An aspartate in an exposed loop was the most distinctive residue of this site, a negative charge beside a stretch of prolines and aliphatic side chains. It belonged to the target, a DUF211 domain-containing protein from Nitrososphaerota, and the binder was a nanobody. No design here was made or assayed; all structures and binding effects were predicted.

Target sequence: MPEGSKIAISKIVFDILKPHIPPLVDFVTEIASVSGLEKVDATIVEVDADTDTVKLVVEGNDINLEKLKEVIKKTGAVIHSIDQVVAVKR

Starting nanobody: QVQLVESGGGLAQAGGSLRLSCAASGRLSDDAFSAWFRQPPGKEREFVAAGRFAYGYTYYADSVKGRFTISRDNAKNTVYLQMNSLKPEDTAVYYCAALDYEYSGGERLYSYWGQGTQVTVSS

Backbone model:
């Protein structure tokens, strides 16, 4: 019998502020390189003169939030907010 | 707090060159994201070039690719825009901007903006 269960983060929804460059495809591809992610879904919600507002949905088995933040920063983007988090018991 | 000051604007002839400078009053972090924007007369501000120099990335609008080069001198805390093969349509007020992750602005991407420098290109 399993001795206990683990709590894992399986989904996070971010509100992202992104420079217009790099293009969305390059942004998503860089984020998808983070190990443990199964799906990365990015949608441009609003485009201003200097900023794209992006809804970023990531799904995975046990998401490493600190590593994900690191990669998002590397792309030049800023996390405005975390709008949803799903945790699962395993 | 950081203030950005642009310089190096002026009048140029088509085919000429200008070099814009963006000096920061304080030290930006090494991983700061720097950008140039421009506002042509009667038009909205538009992206020109950006650099994430700590990671070796530079980006350019299609309209300036191959003609403009963004660079940074870390020792002088200054970002440059070298503008070659200037065209009349490059006429605009040029603004530098910086995103510094150590300064949390919260509601907007770029933490600091300069006041702008005029570039006018005549034929």
């Amino acid at each position: 019998m399993p001795e206990g269960s683990k709590i894992a983060i399986s989904k996070i929804v971010f509100d992202i502020l992104k420079p217009h460059i790099p293009p969305l495809v390059d942004f998503v591809t860089e984020i998808a390189s983070v190990s443990g992610l199964e799906k990365v879904d990015a949608t441009i919600v609003e485009v201003d003169a200097d900023t794209d507002t992006v809804k970023l949905v990531v799904e995975g088995n046990d998401i490493n939030l600190e590593k994900l933040k690191e990669v998002i920063k590397k792309t030049g983007a800023v996390i405005h907010s975390i709008d949803q988090v799903v945790a699962v018991k395993r | 707090q950081v203030q950005l000051v642009e310089s190096g604007g002026g009048l140029a002839q088509a085919g000429g060159s200008l070099r814009l400078s963006c000096a920061a009053s304080g030290r930006l972090s090494d991983d700061a994201f720097s950008a140039w924007f421009r506002q042509p007369p009667g038009k909205e501000r538009e992206f020109v070039a950006a650099g994430r120099f700590a990671y070796g990335y530079t980006y350019y609008a299609d309209s300036v690719k191959g003609r403009f080069t963004i660079s940074r001198d870390n020792a002088k805390n200054t970002v440059y825009l070298q503008m070659n093969s200037l065209k009349p349509e490059d006429t605009a007020v040029y603004y530098c901007a910086a995103l510094d992750y150590e300064y949390s602005g919260g509601e907007r991407l770029y933490s600091y903006w300069g006041q702008g420098t005029q570039v006018t290109v005549s034929s």

Residues are numbered sequentially along each chain, not by an antibody scheme. At the start, that aspartate, Asp50, formed a salt bridge with the binder's framework Arg45 and lay against its Phe37, Tyr110 and Trp113. CDR3 covered the target's strands around Leu17 and Val78, while CDR1 and CDR2 reached the loop bearing Pro19 and Ile21 and the helix bearing Lys73 and Lys74. Each trial mutated the working design, the best binder up to that point, and was judged against it.

## Trial 1: CDR3 position 101

Per the model, Tyr101Thr probably impaired recognition of the target. The tyrosine had hydrogen-bonded to the backbone of target Lys73, Gly76 and Ala77 and rested against Val78. Threonine keeps a hydroxyl but holds it close to the main chain, so it may have lacked the reach for those partners. The variant could not be placed reliably on the target, and Tyr101 stayed.

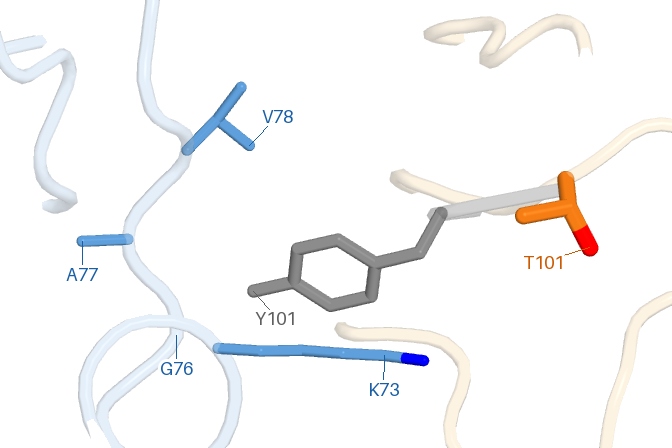
Tyr101Thr laid onto the earlier pose near Lys73, Gly76, Ala77 and Val78, with the old side chain gray, the new one orange and target residues blue. The close-ups each come from a single predicted structure, whose polar contacts are dashed; the discussion ignores those that don't recur across predictions.

## Trial 2: positions 55 and 110

Tyr55His + Tyr110Gly weakened predicted binding. In CDR2, Tyr55 had leaned on target Lys74, and in CDR3, Tyr110 had lain against target Asp50. One ring became smaller and more polar and the other vanished, plausibly costing contact surface at both places. No dependable complex emerged, and the loss could not be assigned to either mutation. Both were dropped.

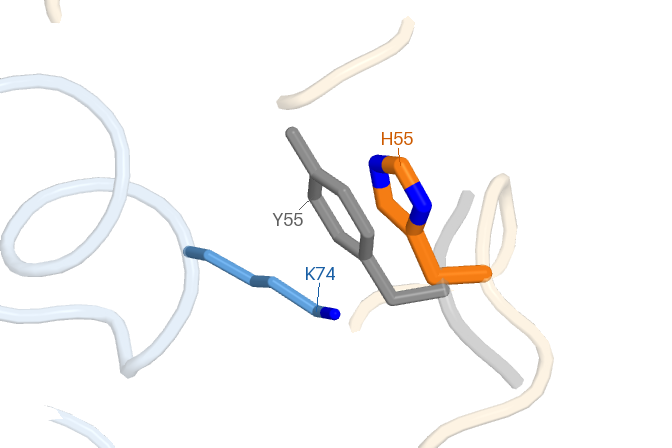
Tyr55His laid onto the earlier pose beside target Lys74.

## Trial 3: CDR3 positions 106 and 107

With Gly106Lys + Glu107Gly installed, the nanobody was expected to be a roughly equivalent binder. Position 106 had no lasting target contact as glycine or lysine, and position 107 only grazed target Leu17 and His80 before and after. A sizable change in charge thus passed almost unnoticed, probably because these residues sat at the rim. The working design was unchanged.

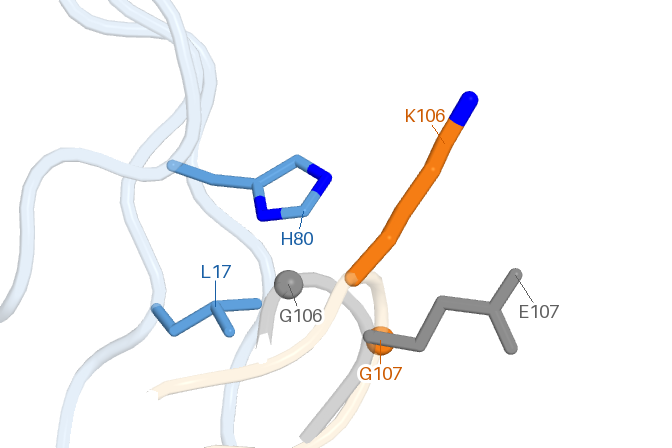
Gly106Lys + Glu107Gly near target Leu17 and His80, with the old binder laid onto the new pose.

## Trial 4: CDR2 positions 52 and 57

The Arg52Gly + Tyr57Trp variant was set against the working design, and its computed binding was inferior. Arg52 had hydrogen-bonded to the backbone of target Lys73, while Tyr57 had just brushed target Lys74. Glycine has no side chain to supply that bond, and tryptophan needs more room than tyrosine. Either could have mattered, but the variant's placement was too uncertain to tell, and it was discarded.

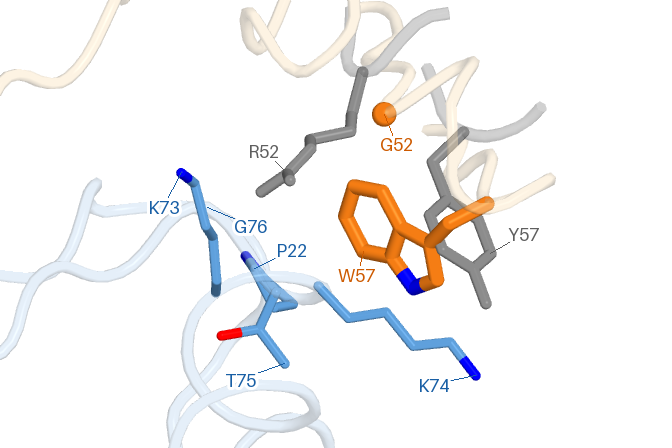
Arg52Gly + Tyr57Trp with target Pro22, Lys73, Lys74, Thr75 and Gly76.

## Trial 5: positions 52 and 109

Arg52Phe + Leu109His, when placed in the working design, shifted modelled binding unfavorably. Phenylalanine could not replace the arginine's hydrogen bond to target Lys73. In CDR3, Leu109 had nestled among target Leu17, Lys18, Pro19, Thr51 and Val78, a largely nonpolar patch that might suit histidine poorly. Without a trustworthy pose, both explanations remained conjecture, and neither mutation was kept.

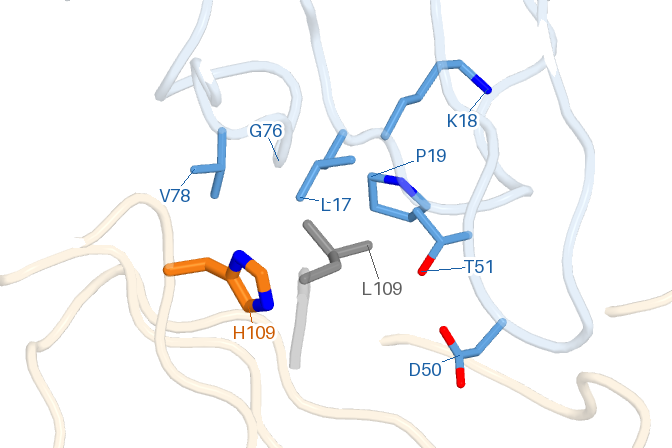
Leu109His laid onto the earlier pose among target Leu17, Lys18, Pro19, Thr51 and Val78.

## Trial 6: positions 52 and 107

According to the model, Arg52Asn + Glu107Pro probably enhanced recognition of the target greatly. Asn52 preserved the hydrogen bond to the backbone of target Lys73 and also settled against Lys74. Pro107 gave up the glutamate's faint contacts. Elsewhere, binder Asp31, Phe33 and Tyr57 gained packing with target Lys73, Thr75 and Lys74, respectively, while Phe37 and Tyr110 left target Asp50 and Leu109 left Thr51.

A short, neutral hydrogen-bond donor may have let CDR2 approach the lysine-bearing helix more closely, and proline may have stiffened CDR3. Neither mutation was tested alone, so the credit belonged to the pair. Both entered the working design.

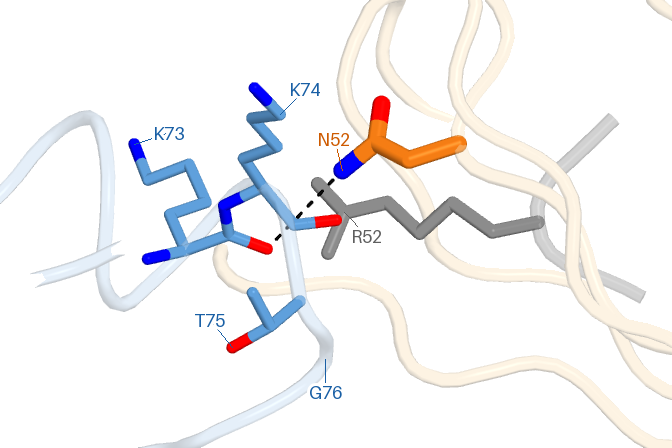
Arg52Asn beside target Lys73, Lys74, Thr75 and Gly76.

## Trial 7: CDR3 position 99

Leu99Trp improved predicted binding. Leucine had touched target Val78, whereas tryptophan lay against Pro19 and hydrogen-bonded to the backbone of Asp50. An indole offers both a flat face for a proline ring and an NH donor, which likely suited this spot.

Binder Ser111 also gained a hydrogen bond to target Asp50, and Pro107 met target His80. The cost was the Arg45 salt bridge and the bonds from Tyr101 to target Lys73 and Ala77, so a design could lose polar contacts and still come out ahead. Trp99 was carried forward.

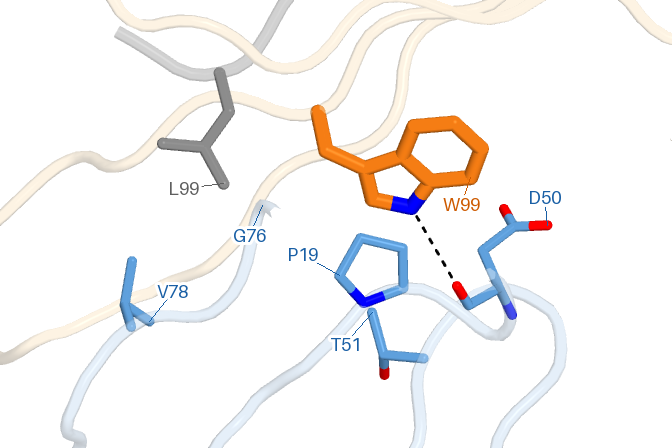
Leu99Trp with target Pro19, Asp50, Thr51, Gly76 and Val78.

## Trial 8: CDR1 position 33

With Phe33Pro installed, the nanobody was predicted to be a far inferior binder. The phenylalanine had bridged target Pro19, Ile21, Thr75 and Gly76; proline reached only Val78. The binder shifted, Asn52 lost hold of target Lys74, and a new salt bridge from binder Arg108 to target Asp50 did not compensate. The ring had probably anchored the pose, though proline may also have distorted the backbone. Phe33 was retained.

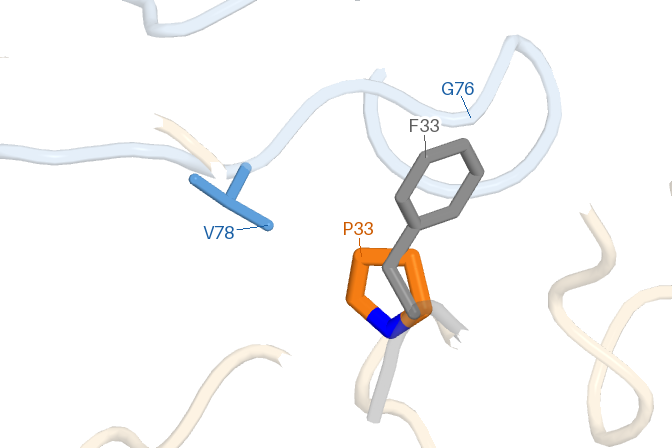
Phe33Pro near target Gly76 and Val78, with the old binder laid onto the new pose.

## Trial 9: CDR3 position 99

Compared with the working design, the Trp99Ser variant had much poorer computed binding. Serine made no steady contact, forfeiting the tryptophan's hold on target Pro19 and Asp50. The pose moved, restoring the Arg45 salt bridge but separating Phe33 from target Thr75 and Asn52 from target Lys74. Across serine, leucine and tryptophan, the trend suggested a space that rewarded filling. Trp99 remained.

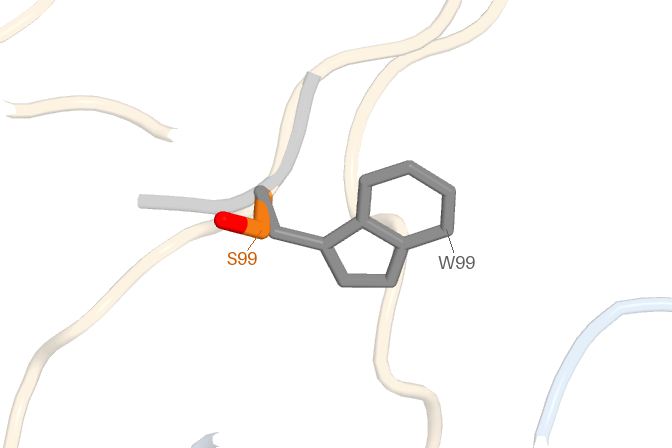
Trp99Ser, with the old binder laid onto the new pose and no target residue close enough to draw.

## Trial 10: CDR3 position 106

Gly106Ser, introduced into the working design, shifted modelled binding favorably. Glycine had made no stable contact, and serine only skimmed target His80, too little to explain the gain. Serine may have steadied the loop, although lysine here had brought no benefit when paired with Gly107. Ser106 was adopted.

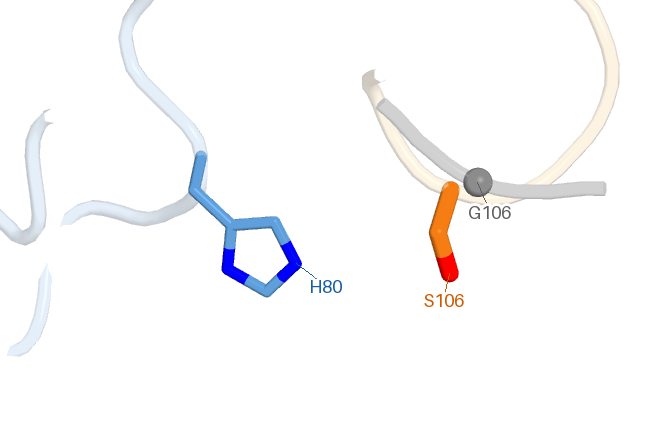
Gly106Ser near target His80.

## Trial 11: CDR3 position 102

Per the model, Glu102Tyr probably left recognition of the target intact. Neither side chain engaged the target consistently, and the loss of packing between binder Tyr59 and target Ile21 had little apparent effect. An aromatic ring seemed to offer nothing without a surface to meet. The working design kept Glu102.

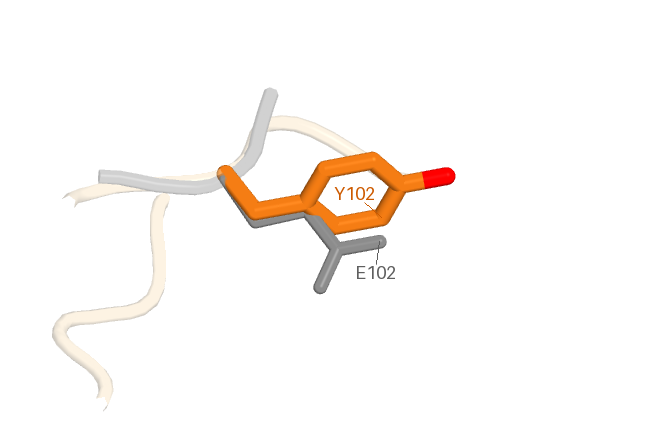
Glu102Tyr, with no target residue close enough to draw.

## Trial 12: CDR2 position 57

Tyr57Asn sharply weakened predicted binding. By now the tyrosine lay across target Glu30, Lys74 and Thr75. Asparagine hydrogen-bonded to Glu30 and still touched Lys74, but missed Thr75. Binder Asn52 lost its bond to the Lys74 backbone, and Tyr59 lost target Pro23 and its bond to Asp26. The tyrosine had apparently supported its neighbors in a way that a new hydrogen bond could not replace, and it was kept.

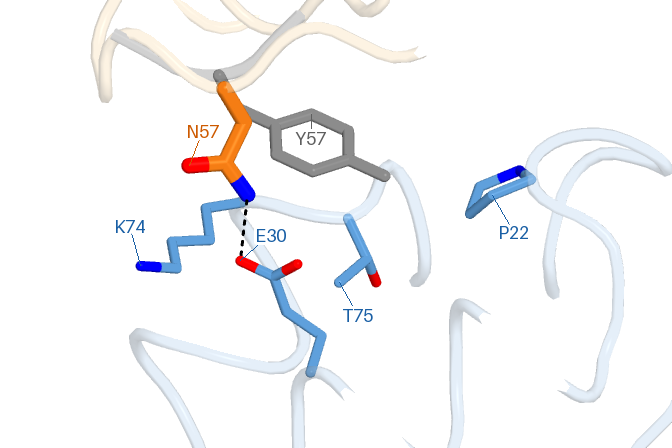
Tyr57Asn with target Pro22, Glu30, Lys74 and Thr75.

## Trial 13: CDR2 position 55

With Tyr55Glu installed, the nanobody was expected to be a much weaker binder. Tyrosine had spanned target Glu70, Lys73 and Lys74, whereas glutamate touched only Lys74, and Asn52 again lost its bond to that residue's backbone. An acid might seem a natural partner for lysines, but no salt bridge appeared, and Glu70 may have repelled it. A broad ring probably covered their long aliphatic stems better. Tyr55 stayed.

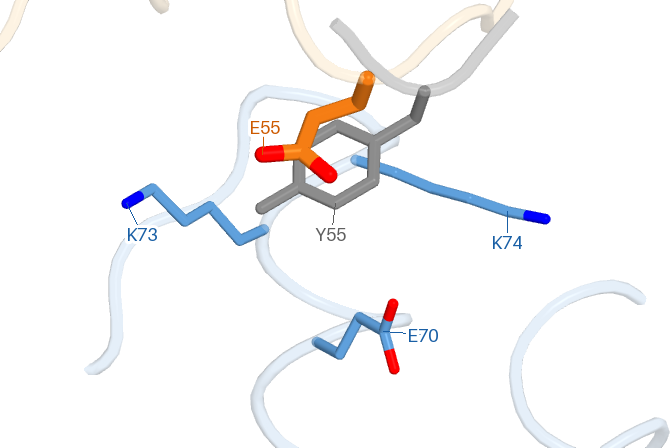
Tyr55Glu beside target Glu70, Lys73 and Lys74.

## Trial 14: CDR3 position 109

The Leu109Lys variant was weighed against the working design, and its computed binding was inferior. Leucine had filled the patch formed by target Leu17, Lys18, Pro19, Thr51 and Val78; lysine merely brushed Ala49, Asp50 and Thr51. Binder Trp99 also lost its hydrogen bond to Asp50. Burying a charge is costly, which probably kept lysine out of the patch, and the earlier histidine variant was consistent with a nonpolar preference. Leu109 was retained.

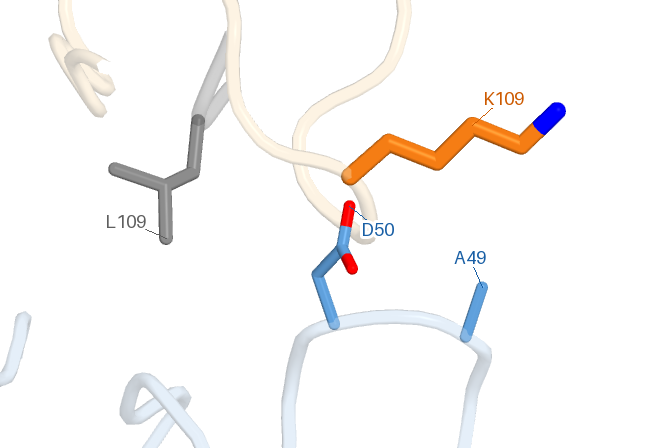
Leu109Lys near target Ala49 and Asp50, with the old binder laid onto the new pose.

## Trial 15: CDR2 position 59

Tyr59Pro, when placed in the working design, shifted modelled binding strongly for the worse. Tyrosine had lain along target Ile21, Pro22 and Pro23 and hydrogen-bonded to Asp26. Proline kept only Ile21, while binder Tyr55 lost target Glu70 and Trp113 lost its bond to target Asp50. Proline lacks both the ring's reach and its hydroxyl, and may have strained the backbone too. The mutation was rejected.

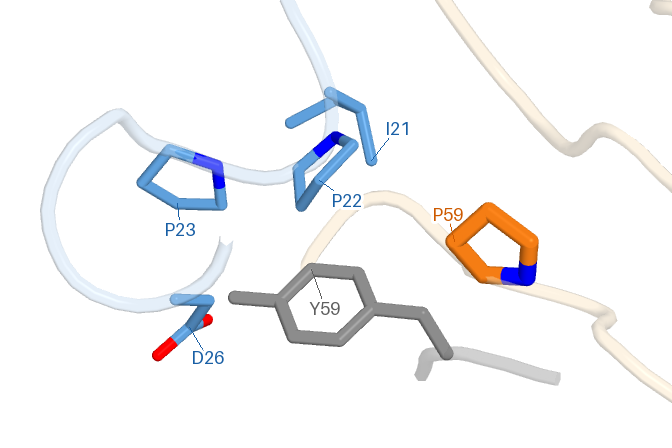
Tyr59Pro with target Ile21, Pro22, Pro23 and Asp26.

## Trial 16: positions 59 and 101

In the model, Tyr59Gln + Tyr101Arg probably impaired recognition of the target. Gln59 kept the hydrogen bond to target Asp26 and the contact with Pro22, but lost Ile21 and Pro23. Arg101 touched target Val78, as tyrosine had, and added a bond to the Gly76 backbone. Binder Asp31 lost its salt bridge with target Lys73, and Tyr55 slipped off Glu70. Reduced packing at 59 or added charge at 101 could each have been responsible. Both tyrosines stayed.

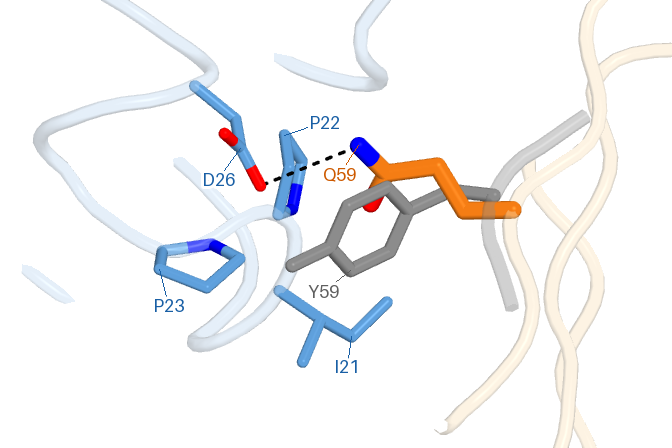
Tyr59Gln with target Ile21, Pro22, Pro23 and Asp26.

## Trial 17: CDR2 position 50

Ala50Leu greatly weakened predicted binding. The binder's alanine had only just reached target Ile21, and leucine packed against it. However, Phe33 lost Ile21, Trp99 lost its bond to target Asp50, and Leu109 lost target Leu17. New contacts from Tyr101 to target Gly76 and Pro107 to target Val78 did not make up for this. The larger side chain probably crowded an already occupied space, and Ala50 was kept.

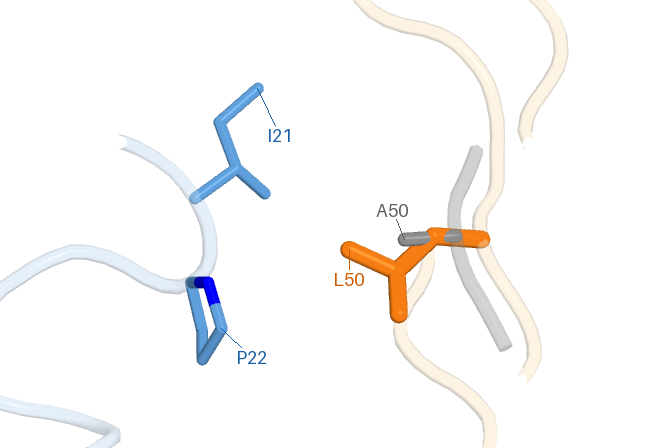
Ala50Leu beside target Ile21 and Pro22.

## What the target wanted

The best design was the one reached in trial 10, carrying Arg52Asn + Leu99Trp + Gly106Ser + Glu107Pro. Its predicted binding was far better than the starting nanobody's, with moderate confidence in the modelled interface.

Final nanobody: QVQLVESGGGLAQAGGSLRLSCAASGRLSDDAFSAWFRQPPGKEREFVAAGNFAYGYTYYADSVKGRFTISRDNAKNTVYLQMNSLKPEDTAVYYCAAWDYEYSGSPRLYSYWGQGTQVTVSS

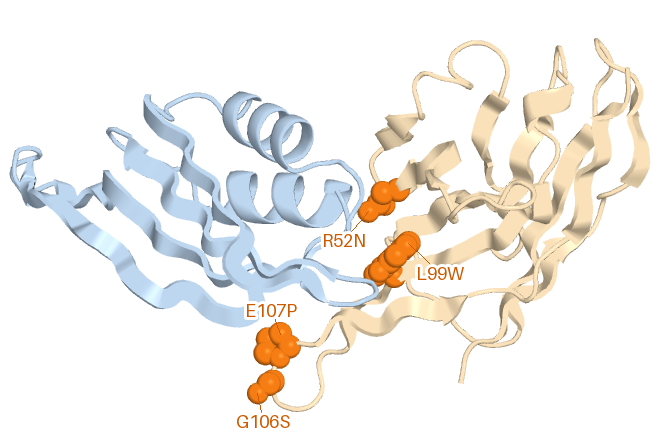
The final complex, with the target pale blue, the binder pale orange and side chains that differ from the start as orange spheres.

The predictions favored broad rings and nonpolar packing, supported by hydrogen bonds. Binder Phe33 and Trp99 covered target Pro19, with the indole also bonding to the Asp50 backbone, and Leu109 filled the patch around target Leu17 and Val78. Tyrosines at 55 and 57 lay over the target's helical surface around Lys74, Tyr59 joined its proline-rich loop to Asp26, and Tyr101 outperformed threonine. Small, neutral Asn52, which arrived together with Pro107, bonded to the backbone of target Lys73 and Lys74. Serine was preferred to glycine at 106, for unclear reasons.

The predictions disfavored shrinking the contacting aromatics, placing charge at 55 or 109, and adding bulk at binder position 50. A new salt bridge or hydrogen bond did not rescue variants that gave up the packing of Phe33, Tyr57 or Trp99.